# Designing a minibinder against a DUF2294 family protein

The target is a DUF2294 family protein from Thermoleophilia.

Target sequence: MQGADVPLEGPDLTEAISAAMIALYARVYDHDRTSAITYINEDVVVCILKDILTSEETRLVAEGLHGAVIDKRVAFQTETEDEFTAAIERLTQRRVVAFMSANQTSPGIASELFFLEPRDPAEPAVSALVDV

Starting binder: MDYFQVQMWVKDPDKVKEYILEFLRVNPDYFSFPNPDEADIDLEKDEEKGIIYVTIDYDGKKIKVVVQFINN

Here is the predicted structure of the unmutated complex.
């Protein structure tokens, strides 16, 4: 991570976050067709992921076994929560003070929300170069 | 629309309700919460496990959030 370089901003940052979330989903859930879009609103990063279910999970949902799919996703997220927050902290150069992961099985959509520590508006721009 | 579950990790558990309300505000197009102030939010602490269970009842939808500390 290039924490000493000029930080990403605007669309470059949101695209980098989406790519990181897609890569995490591909590795953690063994599923490579997930797409993502990211919004940043001051202190909140929102990443919406679509097409999140594997073929096996899709079959379970069709059989009415939504709880089994949700429980599996909850277990994986509990094991990898720190990887998700670490990626956001590296890309935004800001601290994550809360992380929410929401999963829906029908349709297969997820929301990853990261609440960032608010910046002091009086803080000089040079402070943004200090890796956090 | 089927139920879904939300997991949350927080540094300050006193801000859980604030974060829940923001979640409802920022996801209206994807999870259908156009009026988040109409949600019934109930928090139940399990002090033995150090977990907060949140139930959100919104327009006939029931969402469960499991809240833990952010320290993994």
């Amino acid at each position: 991570m290039q924490g000493a370089d000029v930080p990403l901003e605007g669309p470059d940052l949101t695209e980098a976050i989406s790519a990181a979330m897609i890569a995490l989903y591909a590795r953690v859930y063994d599923h490579d067709r997930t797409s993502a879009i990211t919004y940043i609103n001051e202190d909140v990063v929102v990443c919406i992921l679509k097409d999140i279910l594997t073929s096996e999970e899709t079959r379970l949902v069709a059989e009415g076994l939504h709880g089994a799919v949700i429980d599996k996703r909850v277990a994986f997220q509990t094991e990898t929560e720190d990887e998700f927050t670490a990626a956001i902290e590296r890309l935004t150069q800001r601290r994550v003070v809360a992380f929410m992961s929401a999963n829906q099985t029908s349709p297969g959509i997820a929301s990853e929300l990261f609440f960032l520590e608010p910046r002091d508006p009086a803080e000089p721009a040079v402070s943004a170069l200090v890796d956090v | 629309m089927d139920y879904f579950q939300v997991q949350m990790w927080v540094k300050d558990p006193d801000k859980v309700k604030e974060y829940i309300l923001e979640f409802l505000r920022v996801n209206p197009d994807y999870f259908s919460f156009p009026n988040p102030d109409e949600a019934d939010i109930d928090l139940e602490k399990d002090e033995e496990k150090g977990i907060i269970y949140v139930t959100i009842d919104y327009d006939g939808k029931k969402i469960k959030v499991v809240v833990q500390f952010i320290n993994n």

All structures and mutation effects here are inferred by computation, not measured.

## The N-terminal loop and first strand

The first variant changes the binder's aspartate 2 to asparagine and phenylalanine 4 to leucine. Asp2 has no stable contact, while Phe4 rests on target Ala102, Asn103 and Gln104. With both mutations, binding is predicted to improve, and this becomes the current lead. Asn2 grazes target Gln104 and Ser106, and Leu4 keeps Ala102 and Gln104. A neutral amide may suit this uncharged target loop, though either mutation could be responsible.

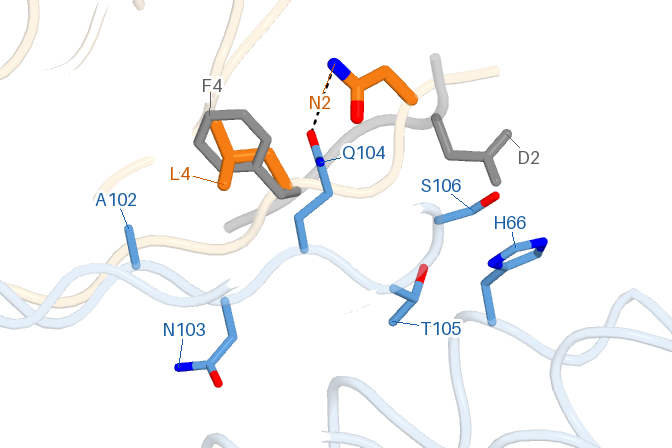
Phenylalanine 4 to leucine and aspartate 2 to asparagine near target Ala102 to Ser106, with old side chains gray, new ones orange and target residues blue. In every panel, a dashed line is a polar contact in that particular model; the description keeps to bonds found in a majority of the models.

Next come asparagine 2 to proline, glutamine 7 to glutamate and lysine 11 to isoleucine. Gln7 hydrogen-bonds to target Val74, Gln77 and Thr78; Lys11 pairs with Val97, near Arg95. Predicted binding is diminished. Glu7 keeps its backbone pairing but loses those three bonds, plausibly because a carboxylate cannot donate hydrogen bonds as an amide does.

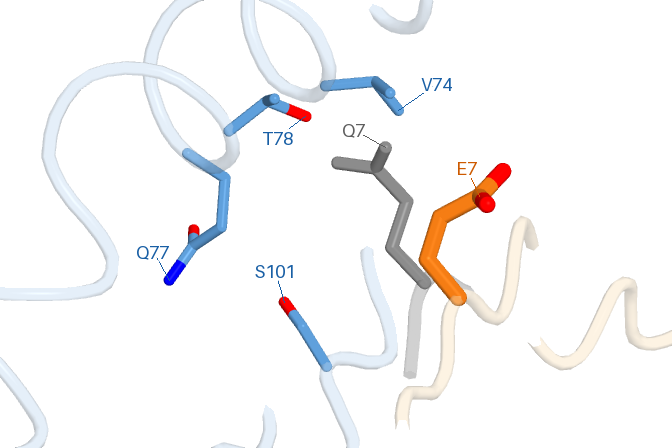
Glutamine 7 to glutamate beside target Val74, Gln77, Thr78 and Ser101.

## The first helix and the loops

Asparagine 2 to aspartate is combined with tyrosine 19 to asparagine and isoleucine 70 to serine. Tyr19 lies against target Ala98 and Phe115, and the binder's Ile70 against Val96. Modelled binding falls far behind the current lead's. Asn19 retains only Phe115 and Ser70 loses contact, suggesting that small polar residues cover this hydrophobic surface poorly.

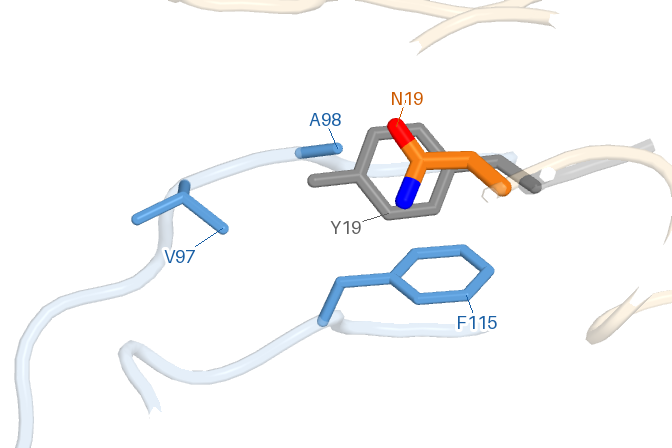
Tyrosine 19 to asparagine near target Val97, Ala98 and Phe115.

Isoleucine 70 to serine returns with valine 6 to glutamate and glutamate 22 to glycine. Val6 touches target Ala102, and Glu22 touches Phe115. This variant is expected to associate far less readily. No reliable pose emerges, so explanations are tentative: Glu6 could bury a charge, and Gly22 could loosen the helix.

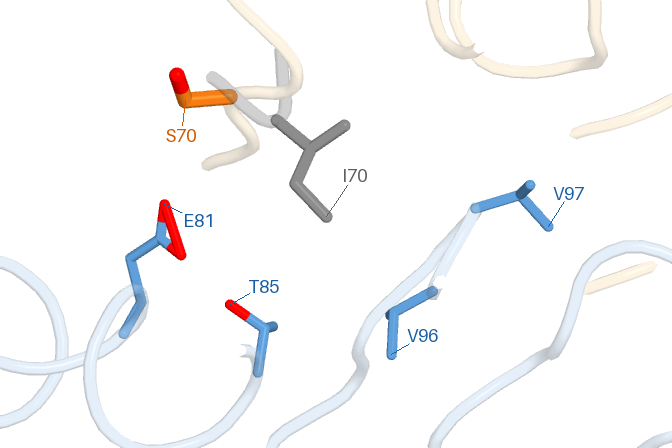
Isoleucine 70 to serine, overlaid on the earlier design's pose, near target Glu81, Thr85, Val96 and Val97.

Now tyrosine 3 goes to glutamine, lysine 11 to phenylalanine and tyrosine 30 to methionine. Tyr3 touches target His66, Lys11 touches Val97, and Tyr30 lies on Ile48 and Lys50. With these mutations, binding is predicted to weaken sharply. Gln3 and Phe11 keep their backbone pairing, but Met30 shifts to target Ala102 and Ile109 through Ser111. Leaving Ile48 and Lys50 may contribute.

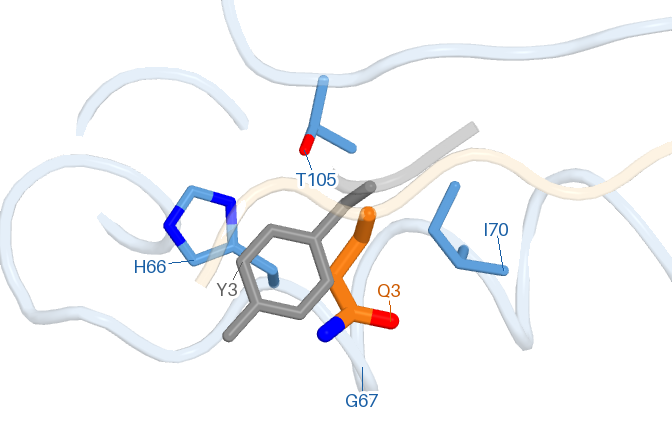
Tyrosine 3 to glutamine beside target His66, Gly67, Ile70 and Thr105.

## The first strand and its flanks

Here methionine 1 to serine, glutamine 5 to asparagine and glutamate 18 to proline are examined. Only Gln5 has stable contacts, with target Ile70, Val74 and Asn103. Computed binding is enhanced, making this the current lead. Asn5 keeps those contacts and hydrogen-bonds to target Gln77, which Gln7 releases. The shorter amide may fit better, although Ser1, grazing target His66 and Ser106, or the noncontacting Pro18 could also matter.

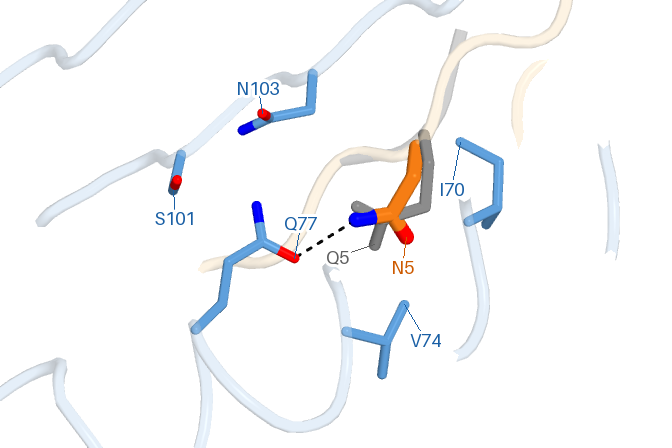
Glutamine 5 to asparagine among target Ile70, Val74, Gln77, Ser101 and Asn103.

The next mutations are leucine 4 to isoleucine, arginine 25 to leucine and phenylalanine 31 to histidine. Leu4 touches target Gln104, Arg25 has no steady partner, and Phe31 nestles against Ala102, Gln104, Ala110 and Ser111. Predicted binding trails the current lead's badly. Ile4 keeps its contact, but His31 disengages, perhaps because a polar ring gains less from burial.

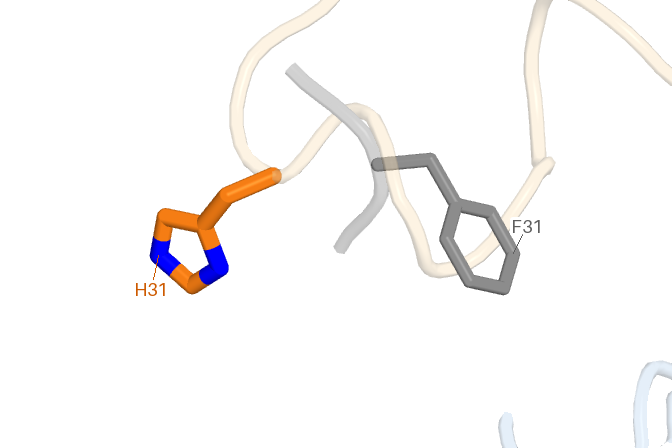
Phenylalanine 31 to histidine, with the old binder overlaid on the new pose and no target residue close enough to draw.

Another variant takes asparagine 2 to valine, leucine 4 to proline and tyrosine 19 to phenylalanine, at positions touching target Gln104, Ser106, Ala98 and Phe115. The pair is modelled to associate much less readily. Phe19 keeps its partners and adds target Val97, but Val2 detaches and Tyr3 loses its bonds to target Thr105. Proline, lacking a backbone NH, probably distorts the start of the strand.

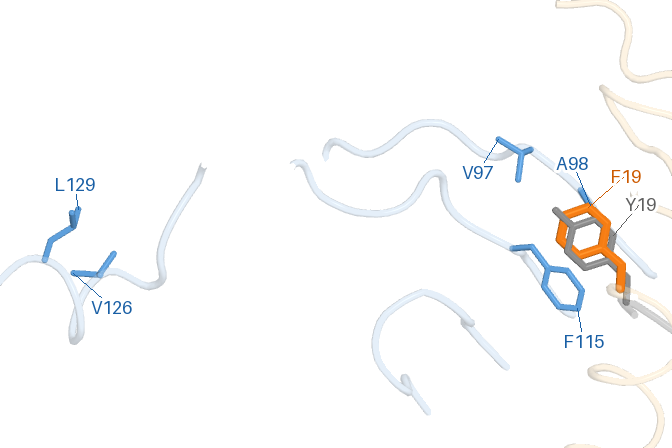
Tyrosine 19 to phenylalanine near target Val97, Ala98, Phe115, Val126 and Leu129.

Methionine 8 to isoleucine accompanies arginine 25 to tyrosine. Met8 sits on target Met100, while Arg25 has no partner. If both are introduced, binding is expected to weaken greatly. Ile8 still meets Met100 and Tyr25 stays free. Asn5 loses target Gln77 and Phe31 loses Ala110, but these changes hardly explain so large a drop.

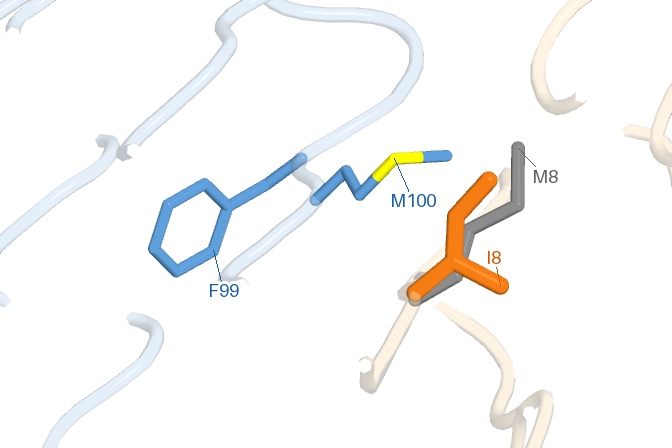
Methionine 8 to isoleucine beside target Phe99 and Met100.

Consider lysine 11 to arginine with glutamate 22 to valine, at positions touching target Val97 and Phe115. Predicted binding is essentially unaffected, so the current lead stays. Arg11 adds a hydrogen bond to target Val96's backbone and touches Arg95, while Val22 reaches Val126 and Leu129. Lingering repulsion from Arg95 may limit the benefit.

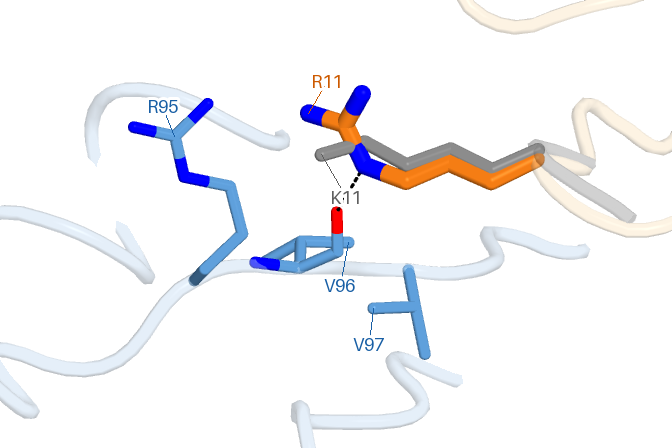
Lysine 11 to arginine beside target Arg95, Val96 and Val97.

Next are tyrosine 3 to glycine, asparagine 27 to methionine and isoleucine 70 to leucine. Tyr3 rests on target His66 and Ile70, Asn27 hydrogen-bonds to Ser111, and the binder's Ile70 only grazes Glu81, Val96 and Val97. Modelled binding surpasses the current lead's, and all three mutations are carried forward. Gly3 keeps the backbone bonds to target Thr105, Met27 lies against Ser111, and Leu70 settles onto Val96 and Val97. The binder's Pro28 and Phe31 gain target Ile48, so closer nonpolar packing may explain the joint effect.

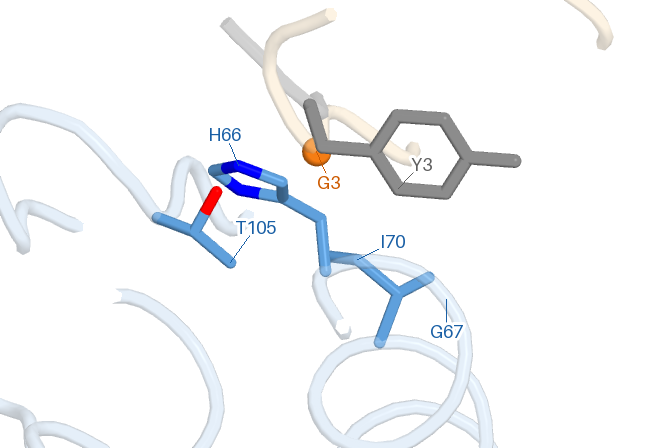
Tyrosine 3 to glycine near target His66, Gly67, Ile70 and Thr105.

## The face of the target's sheet

Tyrosine 19 to valine is paired with leucine 70 to tryptophan. Tyr19 covers target Ala98 and Phe115, and Leu70 covers Val96 and Val97. This variant is predicted to associate far less readily. Trp70 spreads to target Thr85, Ala98 and Phe99 and hydrogen-bonds to Glu81, yet Val19 trades Ala98 for Met100. The added bulk may not compensate for the missing tyrosine.

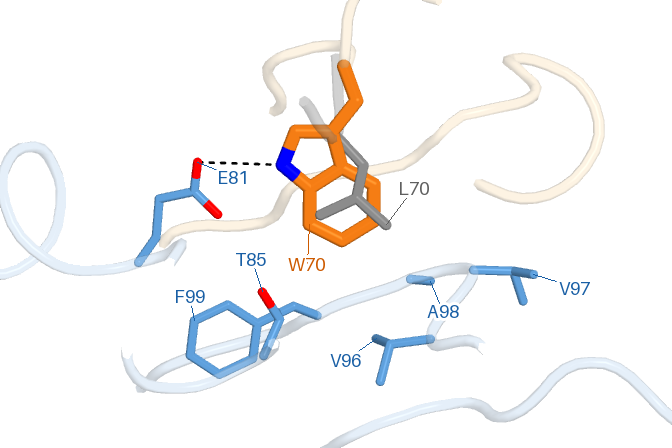
Leucine 70 to tryptophan among target Glu81, Thr85 and Val96 to Phe99.

Tyrosine 19 to valine appears again, with tyrosine 30 to methionine. Tyr30 touches target Ile48, Lys50 and Ile109, and its backbone bonds to Gln104. With these mutations, computed binding weakens markedly. Met30 keeps only Ile109, and Val19 again leaves Ala98. Both sites probably favor tyrosine's broad ring, though neither is tested alone.

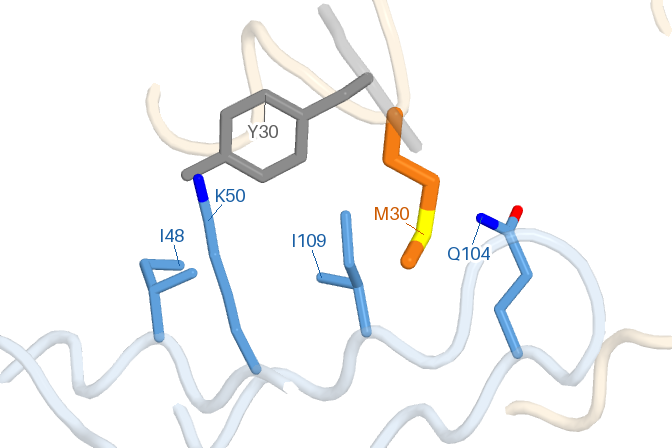
Tyrosine 30 to methionine near target Ile48, Lys50, Gln104 and Ile109.

Here tryptophan 9 to phenylalanine, methionine 27 to leucine and serine 32 to aspartate are examined. Trp9 touches target Gln77, Glu81 and Phe99, Met27 touches Ser111, and Ser32 hydrogen-bonds to Gln104. Predicted binding is reduced. Phe9 swaps target Gln77 for Thr78 and Leu27 adds Leu113, but Asp32 lets go. The binder's Tyr30 also loses its bond to Gln104, suggesting a loosened loop.

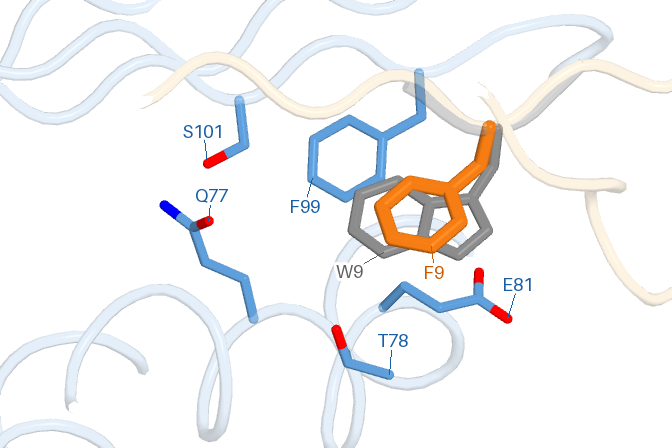
Tryptophan 9 to phenylalanine among target Gln77, Thr78, Glu81, Phe99 and Ser101.

Asparagine 2 to glutamine joins glutamate 22 to valine and phenylalanine 23 to isoleucine. Asn2 now hydrogen-bonds to target Thr105 and Ser106, Glu22 touches Phe115, and Phe23 covers Met100, Ala102 and Leu113. Modelled binding lags far behind the current lead's. Gln2 loses its bonds, and Ile23 exchanges Ala102 for Phe115. Val22 appeared earlier without a net penalty, so the other two mutations are likelier causes.

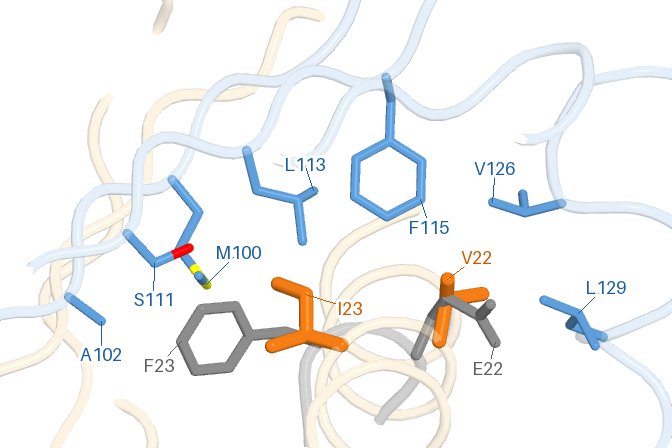
Phenylalanine 23 to isoleucine and glutamate 22 to valine near target Met100, Ala102, Leu113, Phe115, Val126 and Leu129.

Serine 1 to histidine comes with asparagine 2 to serine and methionine 27 to histidine. Ser1 brushes target His66, Asn2 bonds to Thr105 and Ser106, and Met27 touches Ser111. This variant is expected to associate less readily. His27 gains a hydrogen bond to Ser111, but His1 is free, Ser2 loses asparagine's bonds, and Pro28 and Phe31 leave target Ile48. These losses probably outweigh the gain.

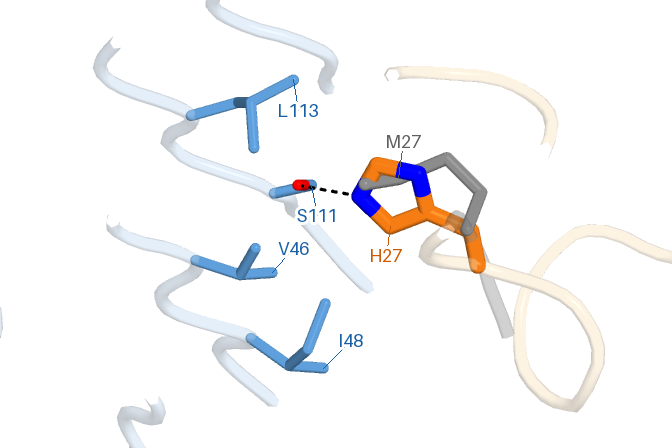
Methionine 27 to histidine near target Val46, Ile48, Ser111 and Leu113.

## The whole interface

The best design carries Ser1, Asn2, Gly3, Leu4, Asn5, Pro18, Met27 and Leu70. It is predicted to bind far better than the starting binder, with a confidently modelled interface.

Final binder: SNGLNVQMWVKDPDKVKPYILEFLRVMPDYFSFPNPDEADIDLEKDEEKGIIYVTIDYDGKKIKVVVQFLNN

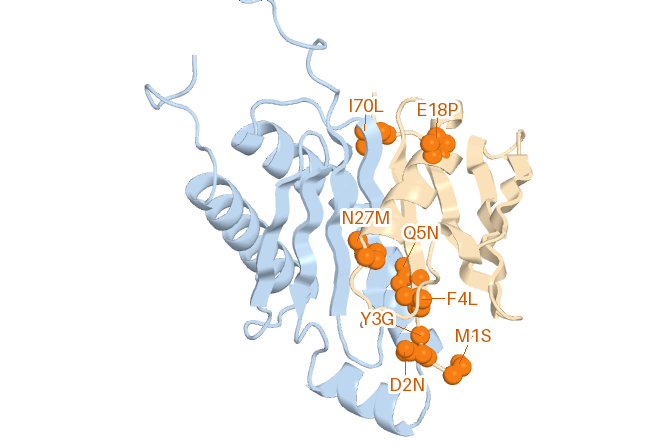
The final complex, with the target pale blue, the binder pale orange and side chains that differ from the start as orange spheres.

The predictions favor a binder that extends the target's sheet, with binder positions 3, 5, 7, 9 and 11 pairing by backbone with target Thr105, Asn103, Ser101, Phe99 and Val97. Neutral amides suit binder positions 2, 5 and 7, where Asn2 bonds to the target's Thr105–Ser106 loop and Gln7 to Thr78. Tryptophan suits position 9, against target Gln77, Glu81 and Phe99.

Across the sheet's face, the predictions favor aromatic rings: Tyr19 on target Ala98 and Phe115, Phe23 on Met100 and Leu113, and Tyr30 and Phe31 around Ile48 and Ile109. The binder's Met8, Met27 and Leu70 add nonpolar packing, and Ser32 bonds to target Gln104.

They disfavor proline at binder position 4, acidic residues at 2, 6, 7 and 32, serine at 70, and smaller or more polar replacements for the aromatic rings. Since mutations came in groups, these preferences remain inferences, and extra contacts alone do not ensure better predicted binding.